A lone histidine sits at one end of the binding site on this CopY family transcriptional repressor from Bacteroidales. Charged and polar residues surround it, and beyond them lies a patch rich in phenylalanine and leucine. Here we compare variants of a three-helix, 63-residue minibinder designed to span that surface. All the structures and binding effects come from computation rather than measurement.

Target: MELTKAEEQILHYLWKLEEATVQDILSCMDDAGKPSRTTVSTIIRILENKGAVSHKPGTGRGYIYYPLVKKEEYSRKQLFGFISRYFDNSFSSLASFFAKESNMTAEELDVLLEETRRKLKNEKGKE

Starting binder: MSKKIFKEFKKIFIKYVKKGDKEGKIKAGMFLQILTVLAAGDEDLKLSDEEEDAGFKSYQEAA

Computed backbone of the complex, before any changes:
């Protein structure tokens, strides 16, 4: 699933709010450069068509929106993209970077890398 | 278990958010994703809203 920056921004607020109207989302945004209600509604519709968001009836005239994609599932996909783009798709290169930047033991790094590798494999595990 | 790893990576994340140059923003964005994955399933591990927003901004500005 590929999202634009605007789509990611709306999804970011939805994960924070858990359930939100269009007005709730607008209220989270800074006034400077704030998109119109119509723009937010259009982006939400695109997100629904992509399967990232759904809705349920609200108490008023509008809908309440909620995310269908979990934040950690989306983050796993983005992390895979980082590894591909900046580390030549190599966990060894990533491990070298972590060893340089932290005071972690080799044992702790091995645990982290194996746990991360397993979670990424689960996401890619289609038949 | 992963509490120590989370705390170490949170330190690195905060360092790169503060650095704020292009490389720092790329790395902050990457560590945001790592920390989000590590926090899954453990309610004691999370970033504050402010930390998460700063990381998200760094991620979007670098892309």
């Amino acid at each position: 699933m590929e999202l634009t920056k605007a789509e990611e921004q709306i999804l970011h607020y939805l994960w924070k709010l858990e359930e939100a109207t269009v007005q709730d989302i607008l209220s989270c945004m800074d006034d400077a450069g704030k998109p119109s209600r119509t723009t937010v509604s259009t982006i939400i519709r695109i997100l629904e068509n992509k399967g990232a968001v759904s809705h349920k009836p609200g108490t008023g005239r509008g809908y309440i929106y909620y995310p269908l994609v979990k934040k950690e599932e989306y983050s796993r996909k983005q992390l895979f993209g980082f590894i591909s783009r900046y580390f030549d798709n190599s966990f060894s290169s990533l491990a070298s970077f972590f060893a340089k930047e932290s005071n972690m033991t080799a044992e702790e790094l091995d645990v982290l890398l194996e746990e991360t590798r397993r979670k990424l494999k689960n996401e890619k595990g289609k038949e | 278990m992963s509490k120590k790893i989370f705390k170490e990576f949170k330190k690195i994340f905060i360092k790169y958010v503060k650095k704020g140059d292009k490389e720092g923003k790329i790395k902050a964005g990457m560590f945001l994703q790592i920390l989000t994955v590590l926090a899954a399933g453990d309610e004691d591990l999370k970033l504050s809203d402010e930390e998460e927003d700063a990381g998200f901004k760094s991620y979007q500005e670098a892309a």

Each mutant is built on the running best, initially the starting binder, and substitutions always refer to the binder.

We begin with K4E+F56Y. Binder Lys4 forms a salt bridge with target Glu108, while Phe56, on the binder's third helix, rests against target Glu8, Gln9 and that histidine, His12. One would expect this mutant to bind more weakly than the start. It has no reliable modelled placement, so charge repulsion at position 4 and an awkward hydroxyl at 56 are only guesses.

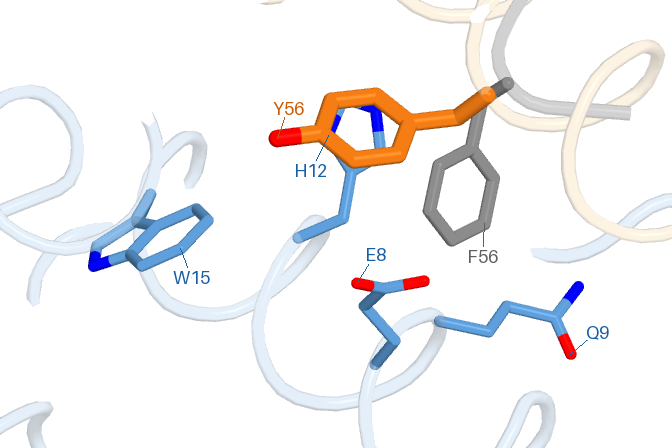
F56Y beside target Glu8, Gln9, His12 and Trp15, with the old side chain gray, the new one orange and target residues blue. In every panel, a dashed line is a polar contact in that particular model; the discussion ignores those that don't recur across predictions.

In E8K+I34L, the binder's own Glu8, on the first helix, only grazes the target loop from Ser102 to Met104. Its Ile34, on the second, meets target Leu79 and Phe98. The computed verdict is improvement, making this the running best. Lys8 lies against target Met104 and takes over the Glu108 salt bridge from binder Lys4, while Leu34 keeps the old partners. The better charge match may explain the gain, though neither substitution is tested alone.

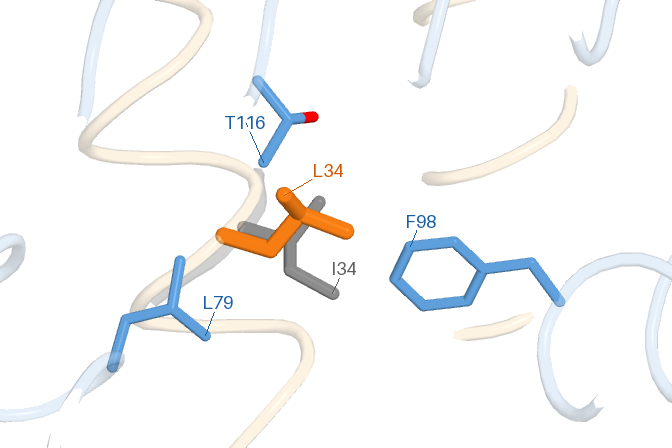
I34L with target Leu79, Phe98 and Thr116.

I26L+K27I changes neighbors on the second helix, where Ile26 touches target Tyr86 and Lys27 touches target Phe97. Predicted affinity goes up, and both substitutions are carried forward. Leu26 reaches target Phe82 as well as Tyr86, and Ile27 stays on Phe97. This aromatic patch plausibly suits both leucine's shape and the removal of a charge.

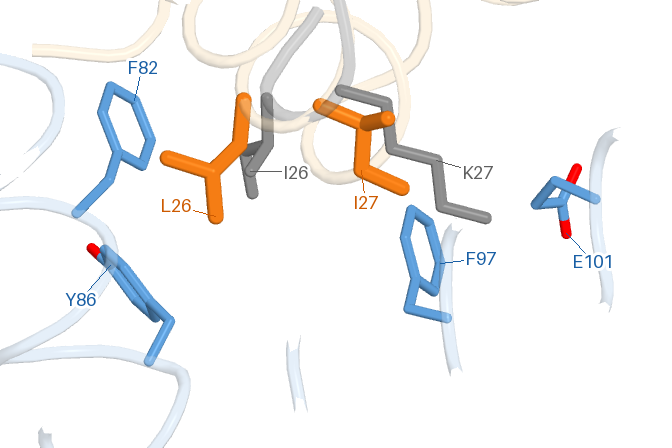
I26L+K27I with target Phe82, Tyr86, Phe97 and Glu101.

L26F+Q60A enlarges that leucine on target Phe82 and Tyr86 and trims binder Gln60, which leans on target Lys5 and shares a backbone hydrogen bond with it. Should the binder carry both, its affinity is predicted to fall sharply. Phe26 keeps the same partners, but Ala60 scarcely reaches Lys5. Either crowding by the ring or the lost hold on Lys5 could outweigh a new salt bridge from binder Lys57 to target Asp30.

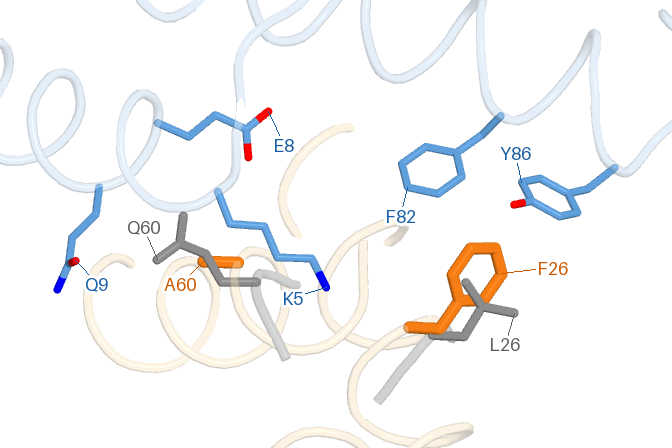
L26F+Q60A with target Lys5, Glu8, Gln9, Phe82 and Tyr86.

Y59V+A63M alters the binder's C-terminal end. Tyr59 hydrogen-bonds to target Glu8 and Gln78, and Ala63 bonds to target Lys5 through its backbone. One would expect weaker binding than with the running best. Met63 settles against Lys5, but Val59 makes neither of the tyrosine's hydrogen bonds, which seems the likelier cost.

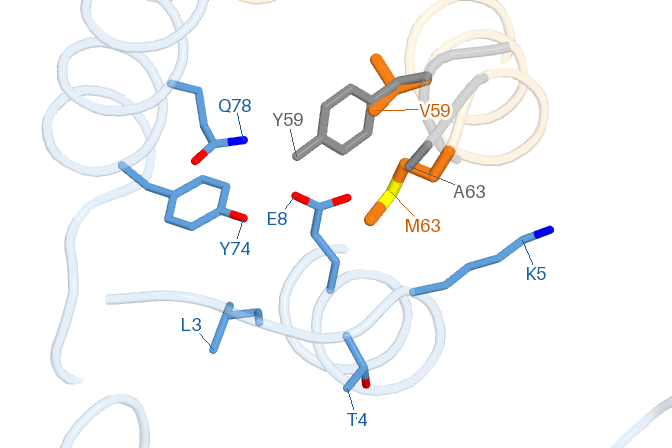
Y59V+A63M near target Lys5, Glu8, Tyr74 and Gln78.

M30V replaces a second-helix methionine nestled among target Phe82, Phe87, Leu94, Phe97 and Phe98. With it, the modelled verdict is impairment. Val30 retains only Phe82, suggesting that a short, branched side chain cannot follow flexible methionine into this hydrophobic cluster.

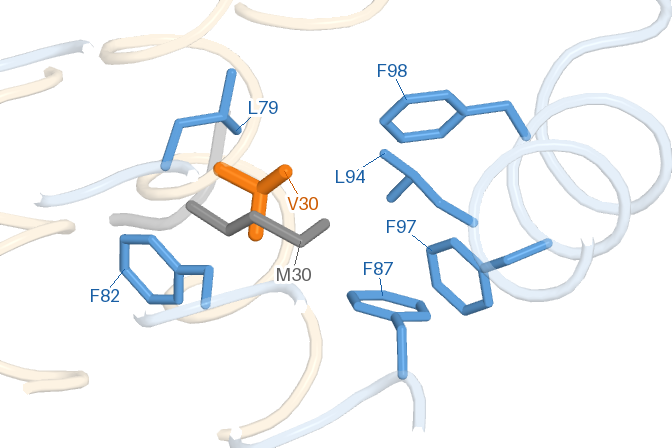
M30V amid target Leu79, Phe82, Phe87, Leu94, Phe97 and Phe98.

K8L+L26E changes binder Lys8, which contacts target Met104 and Glu108, and binder Leu26, which lies on target Phe82 and Tyr86. Predicted affinity drops steeply. Leu8 touches target Ser102 and Met104 but cannot form the salt bridge. Glu26 hydrogen-bonds to Tyr86 but gives up the leucine's packing. Removing a well-paired charge and putting another beside aromatic rings may both hurt.

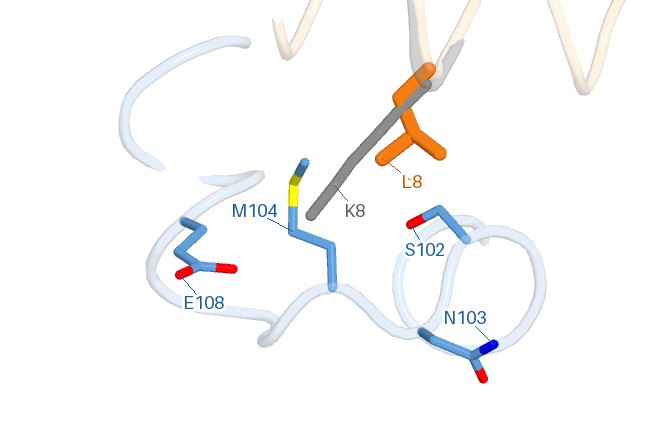
K8L with target Ser102, Asn103, Met104 and Glu108.

I27P+Q60V swaps the isoleucine on target Phe97 and the glutamine on target Lys5. A binder carrying this pair is expected to lose a great deal of affinity. The modelled complex is too uncertain for its contacts to be read. Proline lacks the backbone NH used in helical hydrogen bonding and may disturb the second helix, though losing Gln60 could also contribute.

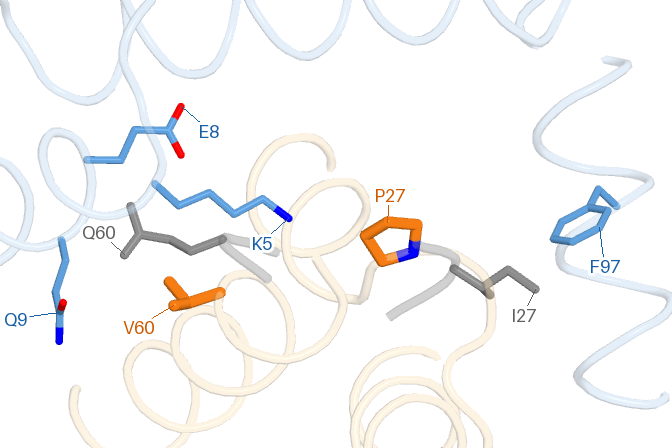
I27P+Q60V with target Lys5, Glu8, Gln9 and Phe97.

A63D puts an acidic side chain on the binder's terminal residue, whose backbone bonds to target Lys5. One would expect it to bind about as tightly as the running best, which stays in place. Asp63 forms a salt bridge with Lys5 instead. At a mobile chain end, where water competes for charges, that is probably an even trade.

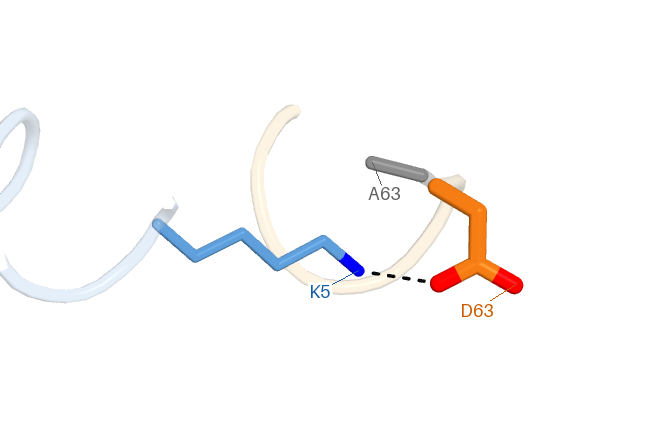
A63D beside target Lys5.

L32Y+A39Y places tyrosines at two second-helix positions that have no lasting contact with the target. The predicted verdict is improvement, and the pair joins the running best. Tyr32 merely brushes target His12 and Lys71, and Tyr39 finds no steady partner, so direct contacts do not explain the gain. Shifts elsewhere might contribute: binder Lys8 bonds to the backbone of target Asn103, and binder Phe9 and Tyr59 settle against target Ser102 and Gln78, respectively.

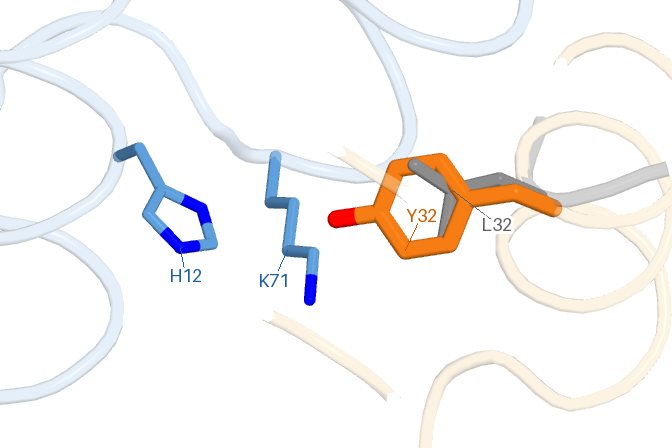
L32Y near target His12 and Lys71.

F56N exchanges the ring lying across target Glu8, Gln9 and His12 for a small amide. Computed affinity goes far down. Asn56 holds only His12, and binder Gln60 loses its packing against target Lys5. With no accompanying substitution, this points to the broad phenyl ring as an anchor for the third helix.

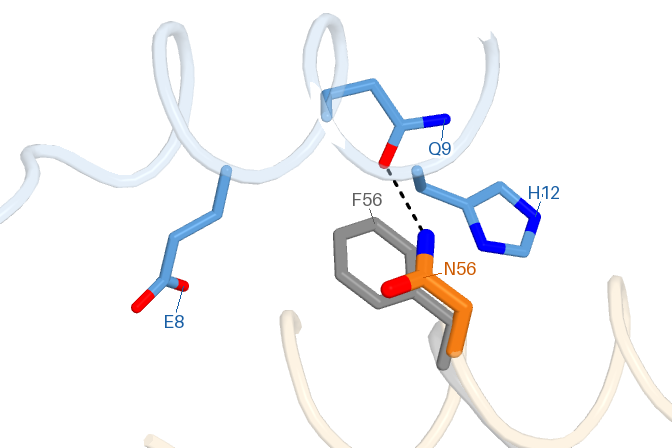
F56N with target Glu8, Gln9 and His12.

Y32T+F56A shrinks the same phenylalanine, along with the tyrosine that skims target His12 and Lys71. Should the binder carry both, its modelled affinity falls a long way. Neither new side chain keeps a steady contact. Given F56N, the missing ring at 56 could account for much of the loss, leaving the share of Thr32 unclear.

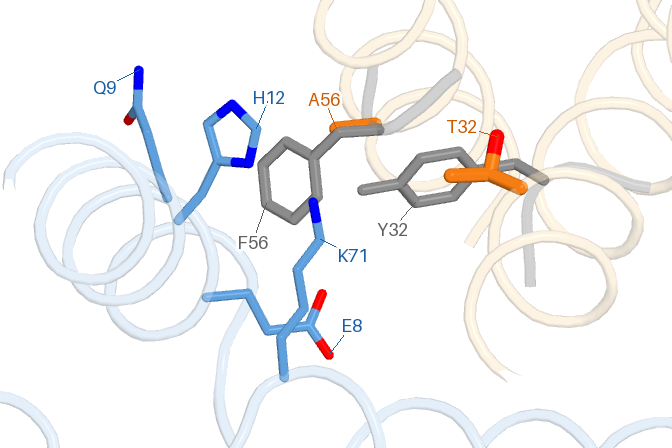
Y32T+F56A with target Glu8, Gln9, His12 and Lys71.

In M30I+T36Q, the outgoing methionine touches target Phe82, Phe87, Phe97 and Phe98, and the threonine touches target Lys71 and Ser75. One would expect this mutant to bind less tightly than the running best. Gln36 adds a hydrogen bond to Lys71, but Ile30 reaches only target Phe82 and Leu94. As with valine, a side chain branched near the backbone seems to fill the cluster poorly.

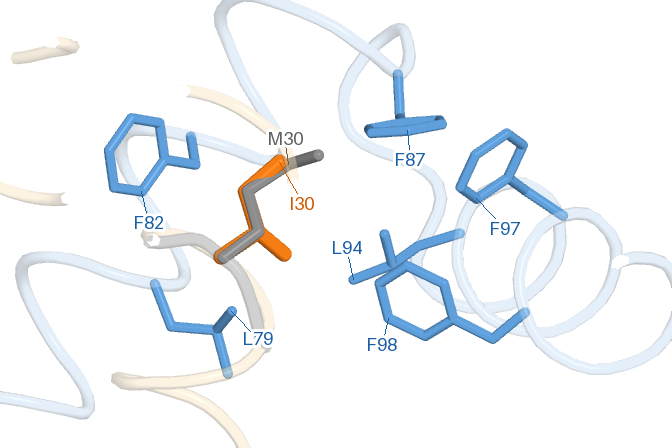
M30I amid target Leu79, Phe82, Phe87, Leu94, Phe97 and Phe98.

Q33Y+Q60G replaces two binder glutamines. Gln33 hydrogen-bonds to target Ser75 and touches Gln78, while Gln60 now bonds to target Lys5 and Glu8. The computed verdict is severe impairment. Tyr33 spreads over target Tyr74, Ser75, Gln78 and Phe82 without the hydrogen bond, Gly60 makes little contact, and binder Tyr59 loses its bond to target Glu8. Extra packing apparently cannot repay the lost polar contacts, and glycine may also loosen the helix.

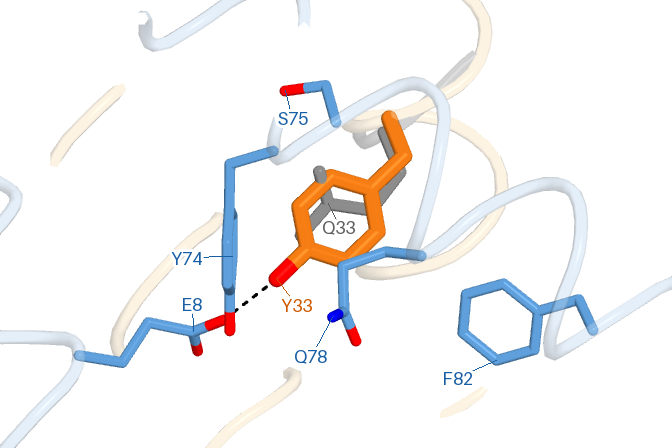
Q33Y with target Glu8, Tyr74, Ser75, Gln78 and Phe82.

D49E lengthens a third-helix aspartate that only just reaches target Lys16. Predicted affinity stays about the same, and the substitution is not kept. Glu49 does rest against Lys16, but such a peripheral contact probably adds little.

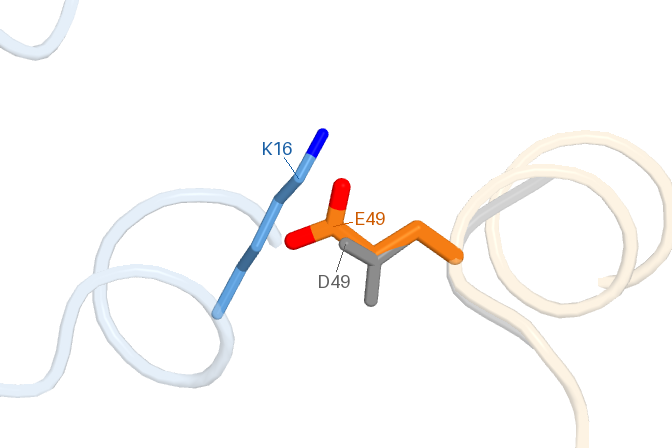
D49E beside target Lys16.

A40L+F56V changes a binder loop alanine touching target Glu72 and the phenylalanine on target Glu8, Gln9 and His12. With both in place, affinity is predicted to fall heavily. Leu40 adds contact with target Lys71, but Val56 keeps only His12. Binder Asp53 also loses its hydrogen bond to that histidine and sits near the like-charged target Asp30. Hydrophobicity alone seems insufficient at 56 without the ring's size and shape.

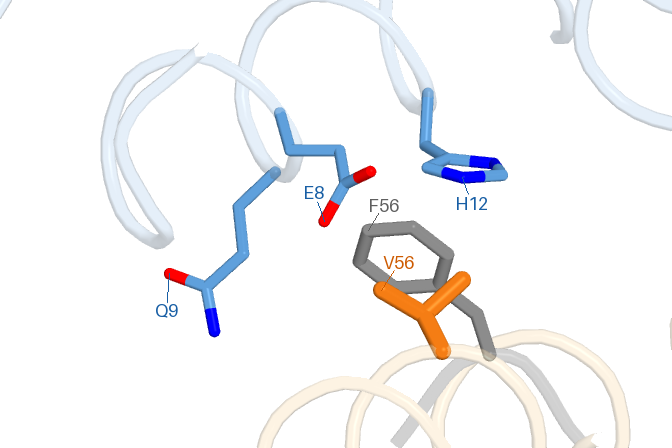
F56V with target Glu8, Gln9 and His12.

M30I+F56N combines substitutions at the methionine in the target's phenylalanine cluster and the ring beside its histidine. One would expect much weaker binding than with the running best. Ile30 is left with target Phe82 and Asn56 with target His12. Thinner packing at both patches is the likely cause, despite a new hydrogen bond from binder Tyr32 to target Lys71.

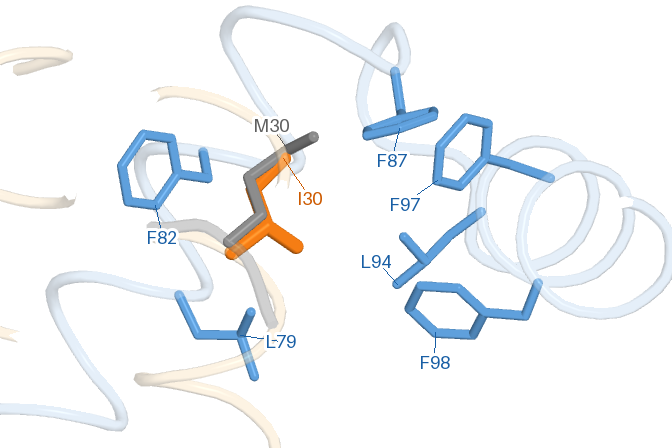
M30I with target Leu79, Phe82, Phe87, Leu94, Phe97 and Phe98.

I27F+A63L enlarges the isoleucine on target Phe97 and the terminal alanine, now in only glancing contact with target Lys5. The predicted verdict is essentially no change, so the running best stands. Phe27 remains on Phe97, and Leu63 leans on Lys5. Both positions appear to tolerate extra bulk without rewarding it, although opposing effects could be cancelling.

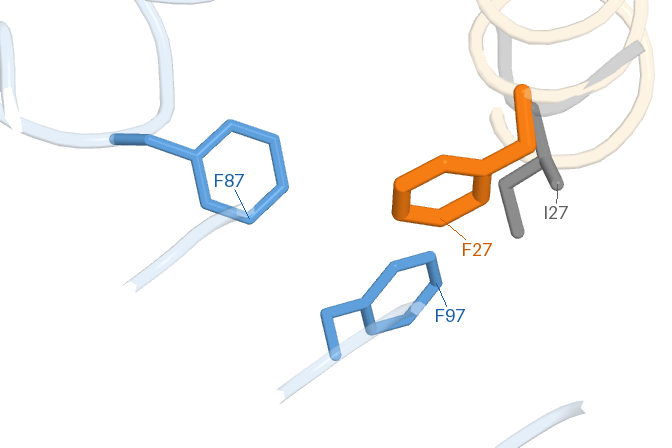
I27F near target Phe87 and Phe97.

F9L replaces a first-helix ring that contacts target Phe98, Ser102, Met104 and Leu112. Predicted affinity rises, and this mutant becomes the running best. Leu9 keeps just Met104 and Leu112, while binder Lys8 regains its packing on target Met104 and binder Lys15 pairs with target Glu101. The smaller side chain may let the helix seat more comfortably, though the contacts alone do not settle why.

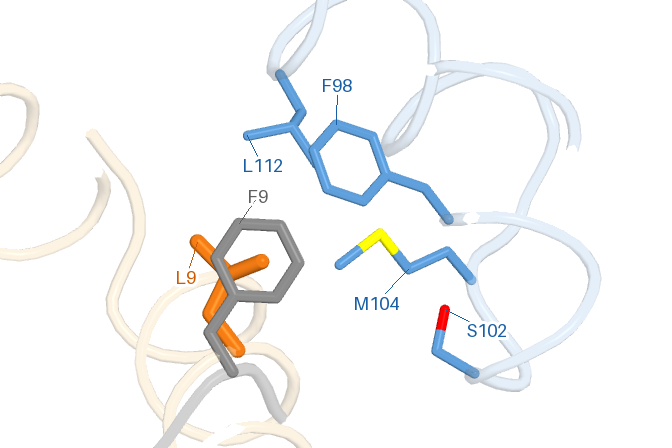
F9L with target Phe98, Ser102, Met104 and Leu112.

The best design overall carries E8K+F9L+I26L+K27I+L32Y+I34L+A39Y. It is predicted to bind far better than the start, with a confidently modelled interface.

Final binder: MSKKIFKKLKKIFIKYVKKGDKEGKLIAGMFYQLLTVLYAGDEDLKLSDEEEDAGFKSYQEAA

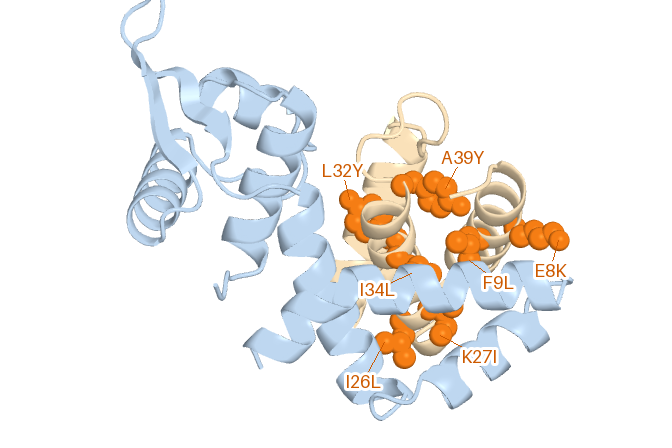
The final complex, with the target pale blue, the binder pale orange and side chains that differ from the start as orange spheres.

Against the target's aromatic patch, the predictions favor a hydrophobic second helix. Binder position 30 does better with long, flexible methionine than with valine, and isoleucine appears only in losing mutants. Leu26, Ile27 and Leu34 surround it, each having arrived as part of a pair. On the first helix, the predictions favor leucine over phenylalanine at 9, and the best design sets Lys8 and Lys15 opposite target Glu108 and Glu101.

Near target His12, the clearest predicted preference is for binder Phe56, since every mutant replacing it fares worse. Binder Gln33, Tyr59 and Gln60 supply hydrogen bonds that look worth keeping, although none is changed alone. Tyrosines at 32 and 39 are favored together, for reasons that remain unclear.

The predictions argue against shrinking positions 30 and 56 and, less directly, against an acid or a large ring at 26, proline at 27 and short side chains at 59 and 60. Added contacts at the edges, at binder positions 49 and 63, bring no evident gain in predicted affinity.